The starting design was a 115-residue nanobody that rested all three of its binding loops, CDR1 to CDR3, against a mostly helical face of a bacterial ATPase.

Target sequence: MSHVIALMEKEAGLGYRLAGVDVRETPTPGEMGRQAMSLSRDPGVRLVILDEEIFRGLPEALQRTLEESRSPLYVPVPSLPLRKGAPRPEEYVARLIRRAVGYQIRIRR

Starting nanobody: EVQLVESGGGLVQAGESLRLSCAASGSNSFILEMGWYRQPPGKQREGVAAISFDDSTNYAESVKGRFAISKANAKNTVYLQMNSLRPEDTAVYYCKVWKLRADYWGQGTQVTVSS

Computed backbone of the complex, before any changes:
């Protein structure tokens, strides 16, 4: 999982941590932007999952810059639900990661 | 490429002020951070001040309270207001811009502070 990093607030990151994903706490858009820059320069990072609510707080030009990145791939996602009847967090996260990897293959240029 | 145009350097007496500016042009990609480094005579280049896209600032301890960094986002321009200048502030000052995957440096502007 060193190739996959999640950027989100502490509570939203719980399910990702249970699934073994490295979570970096980024409670504000400013902190998320700084982490995104650091991770873009780490050649071991392939996928960065972003809490969508915080991501939309970034300047629009930065949102576009991150959305255009291919390596690493930045993927905004809704907050992970921990509700009765939902899939177990690890199953939900595994499906999300597989879909994100499929995204990269389908939209590769 | 990004082009960085620095201005505002010069010769001043101790206690006086200068304002440096650096305008970034060329690339349309987002600038995450802008700032200033300096290289005193015979010494290594050192960080002075930086300002991030969210307006958070960072200063070297030696300049806190005397220098102020600011920016004009519409112009992609960063400023360094340098007050209460000392001979120790004599250096070539370099503008630096941080983008997502690359950093860019200006060519430098000389600041000389005489006693």
């Amino acid at each position: 999982m060193s190739h996959v990093i999640a950027l989100m607030e502490k509570e939203a990151g719980l399910g990702y941590r249970l699934a073994g994903v490295d979570v970096r706490e980024t409670p504000t858009p400013g902190e998320m932007g700084r982490q995104a820059m650091s991770l873009s320069r780490d050649p071991g990072v392939r996928l960065v999952i972003l809490d969508e609510e915080i991501f939309r707080g970034l300047p629009e030009a930065l949102q576009r810059t991150l959305e255009e990145s291919r390596s690493p791939l930045y993927v905004p996602v809704p907050s992970l639900p921990l509700r009765k009847g939902a899939p177990r967090p690890e199953e939900y996260v595994a499906r999300l990661i597989r879909r994100a990897v499929g995204y990269q293959i389908r939209i590769r240029r | 490429e990004v082009q960085l145009v620095e201005s505002g350097g010069g010769l001043v007496q101790a206690g006086e002020s200068l304002r440096l500016s650096c305008a970034a042009s060329g690339s349309n990609s987002f600038i995450l951070e802008m700032g200033w480094y300096r290289q005193p005579p015979g010494k290594q280049r050192e960080g002075v001040a930086a300002i991030s896209f969210d307006d958070s600032t960072n200063y070297a301890e030696s300049v806190k309270g005397r220098f102020a960094i600011s920016k004009a986002n519409a112009k992609n321009t960063v400023y360094l207001q340098m007050n209460s200048l000392r001979p120790e502030d004599t250096a070539v000052y370099y503008c630096k811009v941080w983008k997502l995957r690359a950093d860019y440096w200006g060519q430098g502007t000389q600041v000389t502070v005489s006693s």

Residues are numbered sequentially along each chain, without an antibody numbering scheme. All structures here were modelled, so every effect on binding is a prediction rather than a measurement.

In CDR1, the binder's Phe30 lay against target Pro59, Ala61 and Leu62, and its Leu32 against Met37 and Leu62. In CDR2, Phe53 covered target Gly30, Gly33, Leu58, Pro59 and Leu62, while Asp54 formed a salt bridge and Ser56 a hydrogen bond with target Arg34. In CDR3, Leu100 nestled against target Ser40, Thr65 and Leu66, and Arg101 hydrogen-bonded to the backbone of target Ser71. Target Arg41 was held by the binder's Asp103 and by backbone hydrogen bonds involving Lys99 and Leu100.

The first mutant changed the binder's phenylalanine 30 to methionine, tryptophan 98 to glutamine, arginine 101 to serine and alanine 102 to tyrosine. Per the model, this probably lowered affinity sharply. No reliable pose emerged. The ring against target Pro59 and the long side chain reaching Ser71 were both gone, but no single substitution could be blamed.

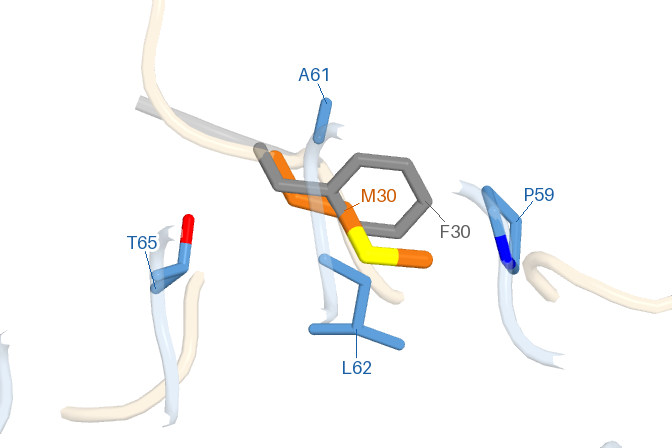
Phenylalanine 30 to methionine, overlaid on the earlier pose near target Pro59, Ala61 and Leu62, with the old side chain gray, the new one orange and target residues blue. The close-ups each come from a single predicted structure, whose polar contacts are dashed; the text counts only contacts that most of the models share.

Applied to the running best, still the starting design, lysine 99 to glutamate in CDR3 was predicted to favor binding. The backbone hydrogen bond to target Arg41 persisted, and the binder's Leu32 gained contact with target Gly33. A negative charge near Arg41 may have helped in this setting, but no new salt bridge appeared, so the contacts left the gain largely unexplained. Glu99 was carried forward.

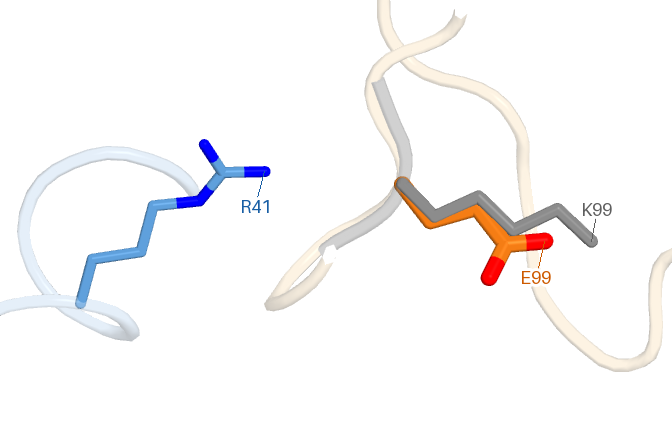
Lysine 99 to glutamate beside target Arg41.

Serine 29 to tyrosine, aspartate 54 to threonine, arginine 101 to alanine and aspartate 103 to valine, made together in the binding loops, strongly disfavored predicted binding. The model could not place this mutant with confidence. It lacked the acids that had paired with target Arg34 and Arg41, and the side chain that had bonded to Ser69 and Ser71, a plausible combined cause.

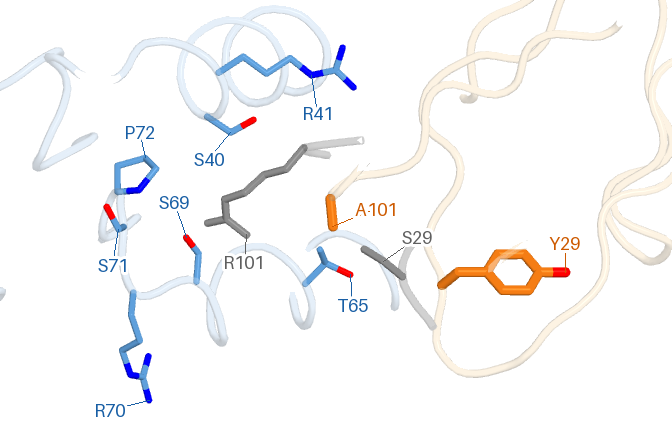
Arginine 101 to alanine and serine 29 to tyrosine, overlaid on the earlier pose near target Thr65, Ser69 and Ser71.

With phenylalanine 30 changed to aspartate and phenylalanine 53 to tryptophan, the modelled interaction was severely undermined. The resulting pose was too uncertain to interpret. Both original rings had shared the nonpolar surface around target Pro59 and Leu62, which now faced a charge at one position and extra bulk at the other.

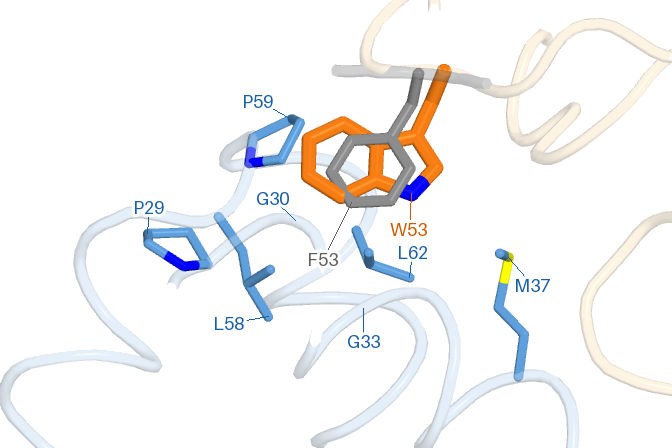
Phenylalanine 53 to tryptophan near target Gly30, Gly33, Pro59 and Leu62.

Versus the running best, a mutant taking phenylalanine 53 to serine and arginine 101 to glutamine was predicted to bind far worse. It found no dependable position on the target. Serine could hardly cover the patch from target Gly30 to Leu62 as a ring had, although the shorter reach toward Ser69 and Ser71 may also have mattered.

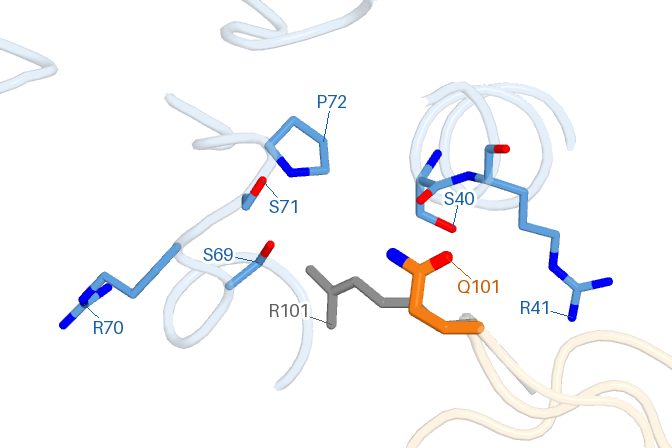
Arginine 101 to glutamine, overlaid on the earlier pose near target Ser69 and Ser71.

Phenylalanine 30 to aspartate, on its own, likely made the nanobody a much looser binder. Here one substitution was enough to lose a credible pose. Pressing a carboxylate against target Pro59, Ala61 and Leu62 would strip it of water without supplying a partner, which probably explained the loss. It also meant that the earlier mutant pairing Asp30 with Trp53 revealed little about the tryptophan.

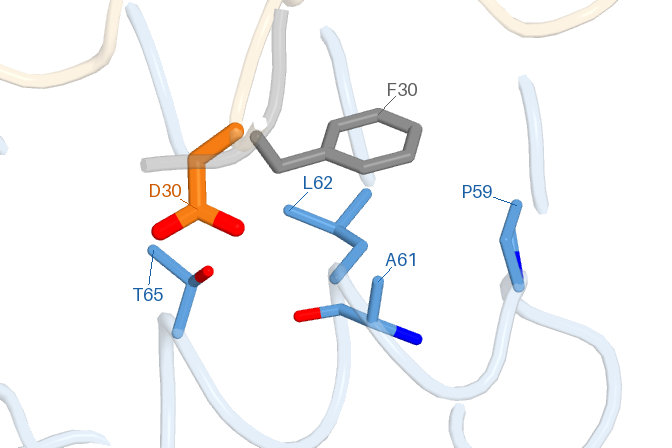
Phenylalanine 30 to aspartate, overlaid on the earlier pose near target Pro59, Ala61 and Leu62.

According to the model, serine 52 to tryptophan with arginine 101 to histidine probably boosted affinity. The binder's Ser52 had only grazed target Arg34, whereas Trp52 spread over Gly33, Arg34 and Met37 and hydrogen-bonded to the Gly30 backbone. His101 kept the bond to target Ser69 but not Ser71, and Leu100 reached target Tyr74. The added packing may have outweighed the losses, which included Asp54's salt bridge and Leu32's contact with Gly33. Both substitutions entered the running best.

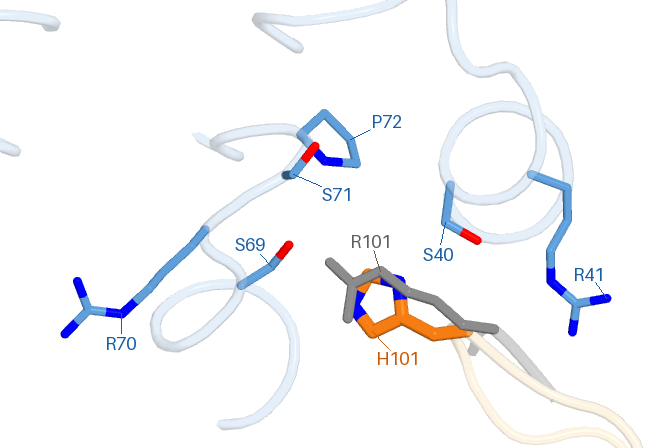
Arginine 101 to histidine near target Ser69 and Ser71.

Introduced into the running best, phenylalanine 30 to isoleucine, tryptophan 98 to glutamine, leucine 100 to phenylalanine and histidine 101 to asparagine disfavored computed binding. Ile30 preserved the nonpolar contacts but lost a backbone hydrogen bond to target Thr65, and Gln98 still met Met37. Phe100 extended to target Ala36 and Leu62 while giving up the bond to Ser40, and Asn101 no longer bonded to Ser69. Broader packing apparently did not repay the lost hydrogen bonds.

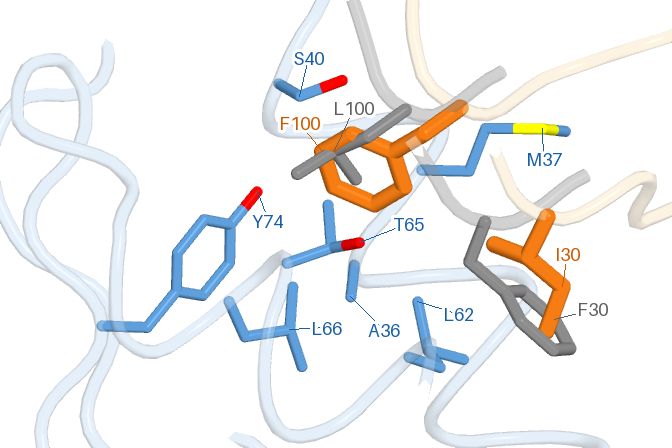
Leucine 100 to phenylalanine and phenylalanine 30 to isoleucine near target Ala36, Ser40, Leu62 and Tyr74.

Changing serine 29 to asparagine, glutamate 99 to tryptophan, leucine 100 to tryptophan and alanine 102 to glutamine within the binding region was predicted to disfavor binding heavily. The model settled on no trustworthy arrangement. Leu100 had occupied a recess among target Met37, Ser40, Thr65, Leu66 and Tyr74, and tryptophan may have overfilled it, though the other substitutions could have contributed.

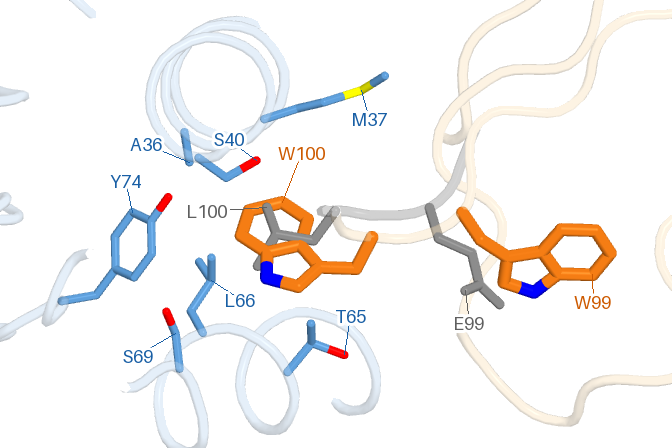
Leucine 100 to tryptophan and glutamate 99 to tryptophan near target Met37, Ser40, Leu66 and Tyr74.

Due to serine 29 to threonine, tryptophan 52 to tyrosine, serine 56 to isoleucine and alanine 102 to glycine, the predicted interaction was undermined. Tyr52 touched only target Arg34, giving up Gly33, Met37 and the bond to Gly30. Ile56 gained contact with Arg34 and Asp54 recovered its salt bridge, while binder positions 29 and 102 stayed peripheral. The reduced coverage from position 52 was a reasonable suspect.

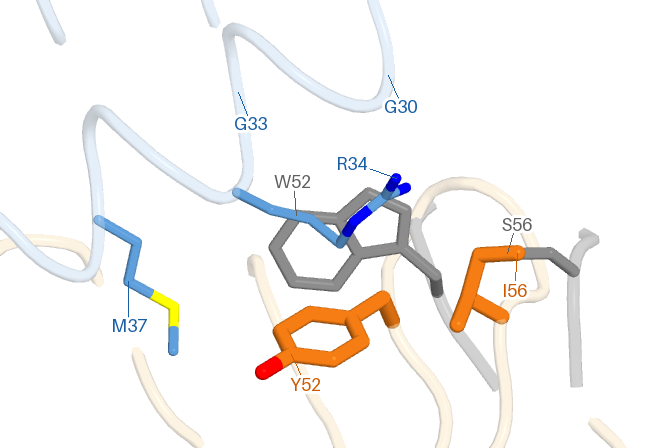
Tryptophan 52 to tyrosine and serine 56 to isoleucine near target Gly30, Gly33, Arg34 and Met37.

Compared with the running best, a mutant combining serine 56 to valine, tryptophan 98 to glycine, glutamate 99 to arginine and alanine 102 to arginine bound better in the model. Val56 leaned on target Arg34, Asp54 regained its salt bridge there, and Arg102 added a backbone hydrogen bond to target Arg41. Gly98 largely withdrew from target Met37, and Trp52 lost its hold on Gly30 and Gly33. Arg99 kept glutamate's backbone bond despite the reversed charge, suggesting that an acid was not required there. All four substitutions were carried forward, with no way to divide the credit.

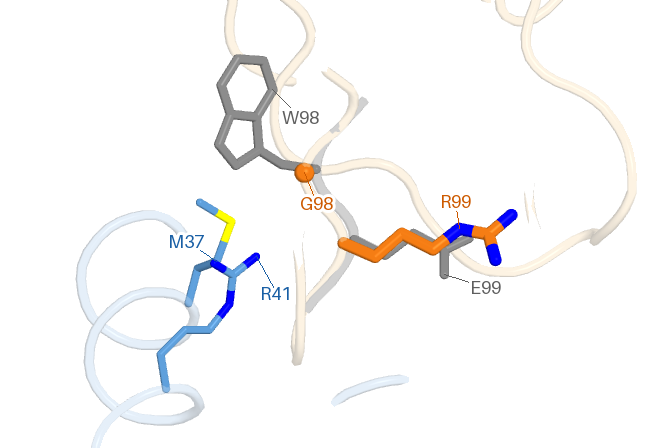
Glutamate 99 to arginine and tryptophan 98 to glycine near target Met37 and Arg41.

Tryptophan 52 to phenylalanine with arginine 102 to glycine likely made the nanobody a looser binder than the running best. Phe52 retained target Arg34 but fell short of Met37, as tyrosine had. Gly102 lost the backbone bond to target Arg41, perhaps because glycine let the loop move more freely. Either loss could have accounted for the decline.

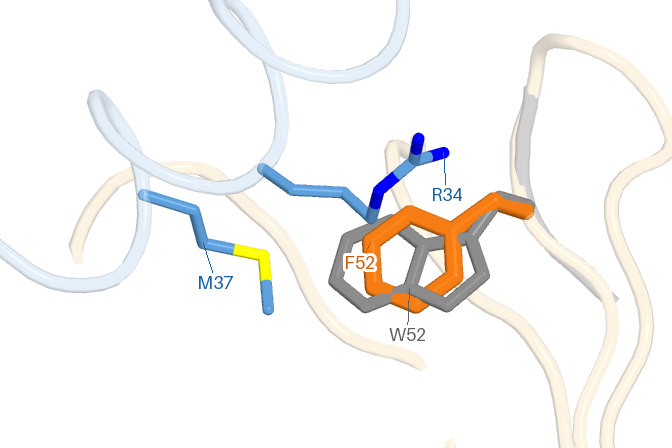
Tryptophan 52 to phenylalanine near target Arg34 and Met37.

Per the model, glutamate 33 to aspartate with phenylalanine 53 to isoleucine probably cut affinity greatly. No convincing complex formed. The binder's Glu33 had only brushed target Met37, so suspicion fell more on position 53, where a branched side chain might fit poorly over the flat surface left by target Gly30 and Gly33.

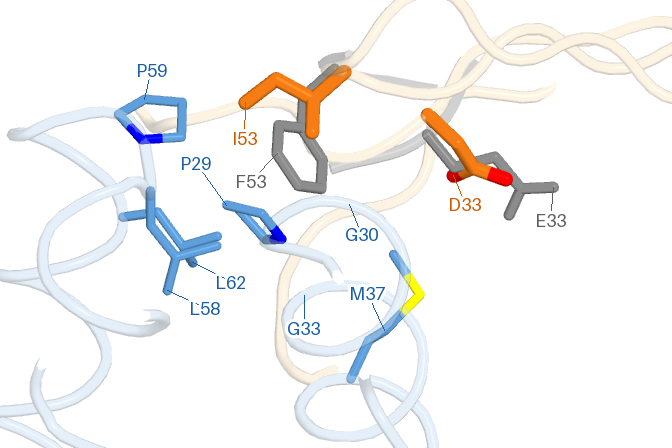
Phenylalanine 53 to isoleucine and glutamate 33 to aspartate near target Gly30, Gly33, Met37 and Leu62.

Applied alone to the running best, leucine 32 to arginine in CDR1 was predicted to disfavor binding strongly. The binder no longer had a well-defined pose. Leu32 had sat among target Gly33, Met37 and Leu62, and a long, charged side chain was presumably ill suited to that nonpolar space, especially with target Arg41 nearby.

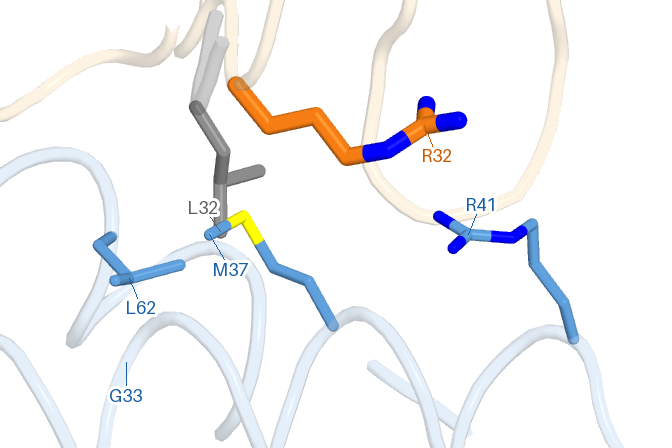
Leucine 32 to arginine near target Gly33, Met37, Arg41 and Leu62.

Valine 56 to tryptophan and arginine 102 to glutamate, both in the binding loops, had a roughly neutral influence on predicted binding. Trp56 rested on target Arg34 as valine had, and Glu102 kept the backbone bond to target Arg41. A bond through the main chain can survive a charge reversal, which may explain the tolerance. The running best was unchanged.

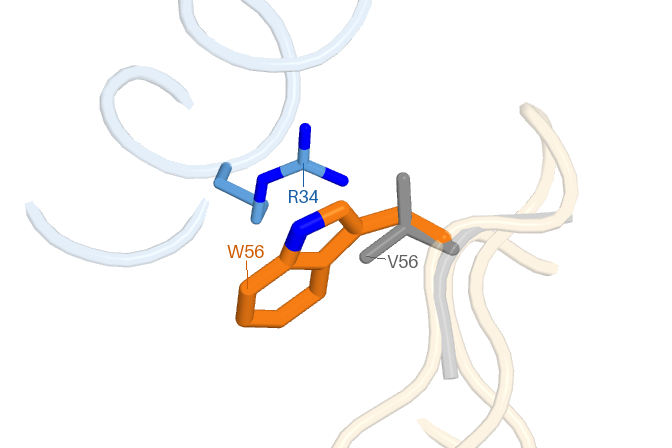
Valine 56 to tryptophan beside target Arg34.

After phenylalanine 30 to leucine, phenylalanine 53 to tyrosine, valine 56 to glycine and glycine 98 to aspartate, the computed interaction was badly weakened. Its geometry could not be assigned with any assurance. Both rings around target Pro59 had been altered and the side chain against Arg34 removed, so individually modest changes may have added up.

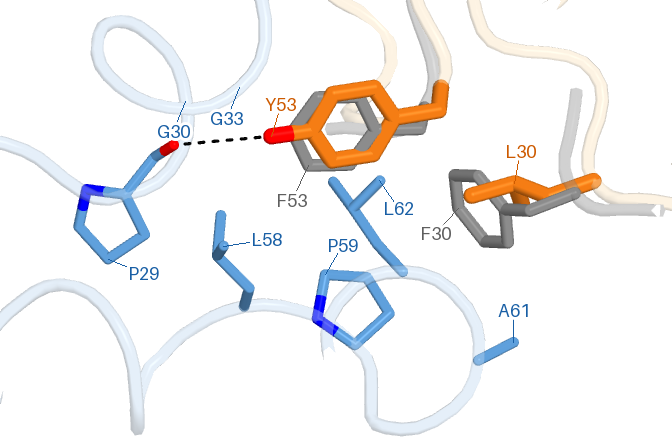
Phenylalanine 53 to tyrosine and phenylalanine 30 to leucine near target Gly30, Pro59, Ala61 and Leu62.

Against the running best, phenylalanine 53 to leucine, aspartate 54 to leucine, leucine 100 to isoleucine and arginine 102 to leucine gave far worse predicted binding. Again the placement was unreliable. The mutant lacked the ring over target Gly30 and Gly33 and the acid for Arg34, and had a differently branched side chain facing Leu66. Nonpolar character alone seemed insufficient.

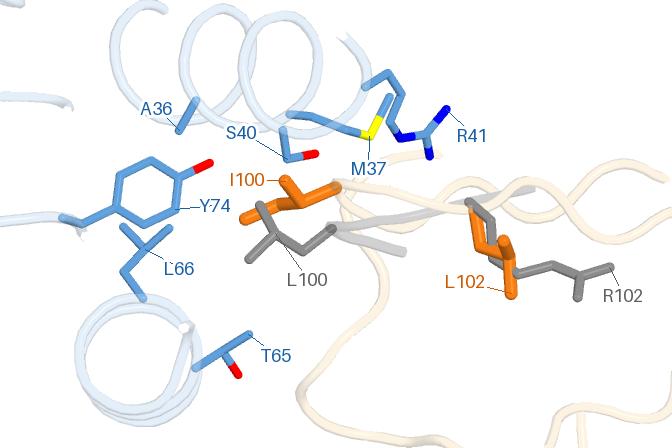
Leucine 100 to isoleucine and arginine 102 to leucine, overlaid on the earlier pose near target Ser40, Arg41, Leu66 and Tyr74.

Leucine 32 to phenylalanine with glycine 98 to leucine likely loosened binding relative to the running best. Phe32 kept leucine's contacts with target Gly33, Met37 and Leu62, and Leu98 also met Met37. However, the binder's Val56 slipped off target Arg34 and its Leu100 off Leu66. Extra bulk around Met37 may have nudged the neighboring loops out of position.

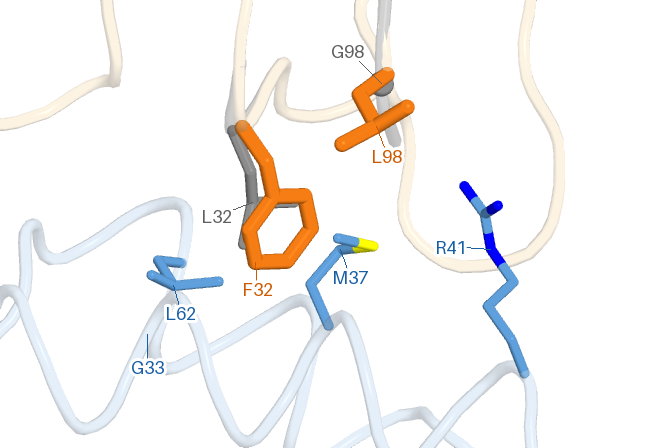
Leucine 32 to phenylalanine and glycine 98 to leucine near target Gly33, Met37, Arg41 and Leu62.

In the model, glutamate 33 to arginine, phenylalanine 53 to tyrosine, arginine 99 to tryptophan and aspartate 103 to glutamate probably lowered affinity substantially. Tyr53 hydrogen-bonded to the backbone of target Pro29, Gly30 and Gly33 but lost packing on Gly30 and Leu58, and binder residues Leu32, Asp54 and Val56 also shed contacts. Trp99 and Glu103 preserved the links to target Arg41, while Arg33 remained marginal. Poorer packing may have contributed, but the contacts did not fully explain so large a drop.

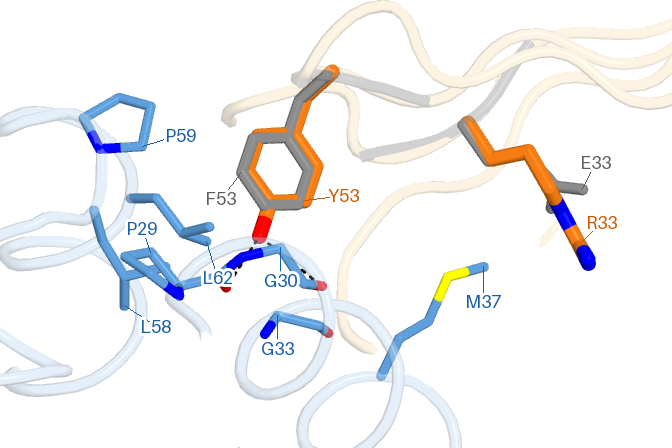
Phenylalanine 53 to tyrosine and glutamate 33 to arginine near target Pro29, Gly30, Gly33 and Leu58.

The best design overall differed from the start by carrying Trp52, Val56, Gly98, Arg99, His101 and Arg102. It was predicted to bind far better than the starting nanobody, with a confidently modelled interface.

Final nanobody: EVQLVESGGGLVQAGESLRLSCAASGSNSFILEMGWYRQPPGKQREGVAAIWFDDVTNYAESVKGRFAISKANAKNTVYLQMNSLRPEDTAVYYCKVGRLHRDYWGQGTQVTVSS

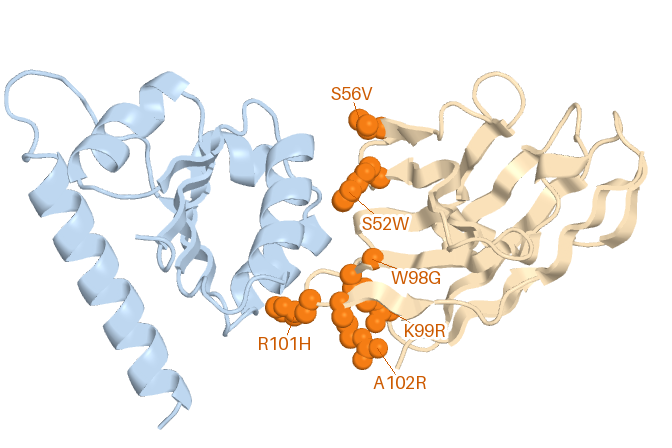
The final complex, with the target pale blue, the binder pale orange and the side chains that differ from the start as orange spheres.

The predictions favored a nonpolar core around target Leu62, supplied by the binder's Phe30, Leu32 and Phe53. Charge at position 30 or 32 was the clearest thing to avoid, since Asp30 and Arg32 each disrupted the modelled complex alone. Every mutant replacing Phe53 also fared far worse, though always with other substitutions present. Leucine was preferred at position 100, against target Ser40, Thr65, Leu66 and Tyr74, and tryptophan at 52, spanning Arg34 and Met37, again on evidence from combined changes.

Around that core, the predictions favored Asp54 and Asp103 as acidic partners for target Arg34 and Arg41, with a nonpolar side chain at binder position 56 resting on Arg34. Positions 99 and 102 held Arg41 through the backbone and accepted either charge, while glycine at 102 and added bulk at both 32 and 98 accompanied weaker predicted binding. On this target, the models favored closely fitting nonpolar side chains in the center, with the binder's acids placed beside the flanking arginines.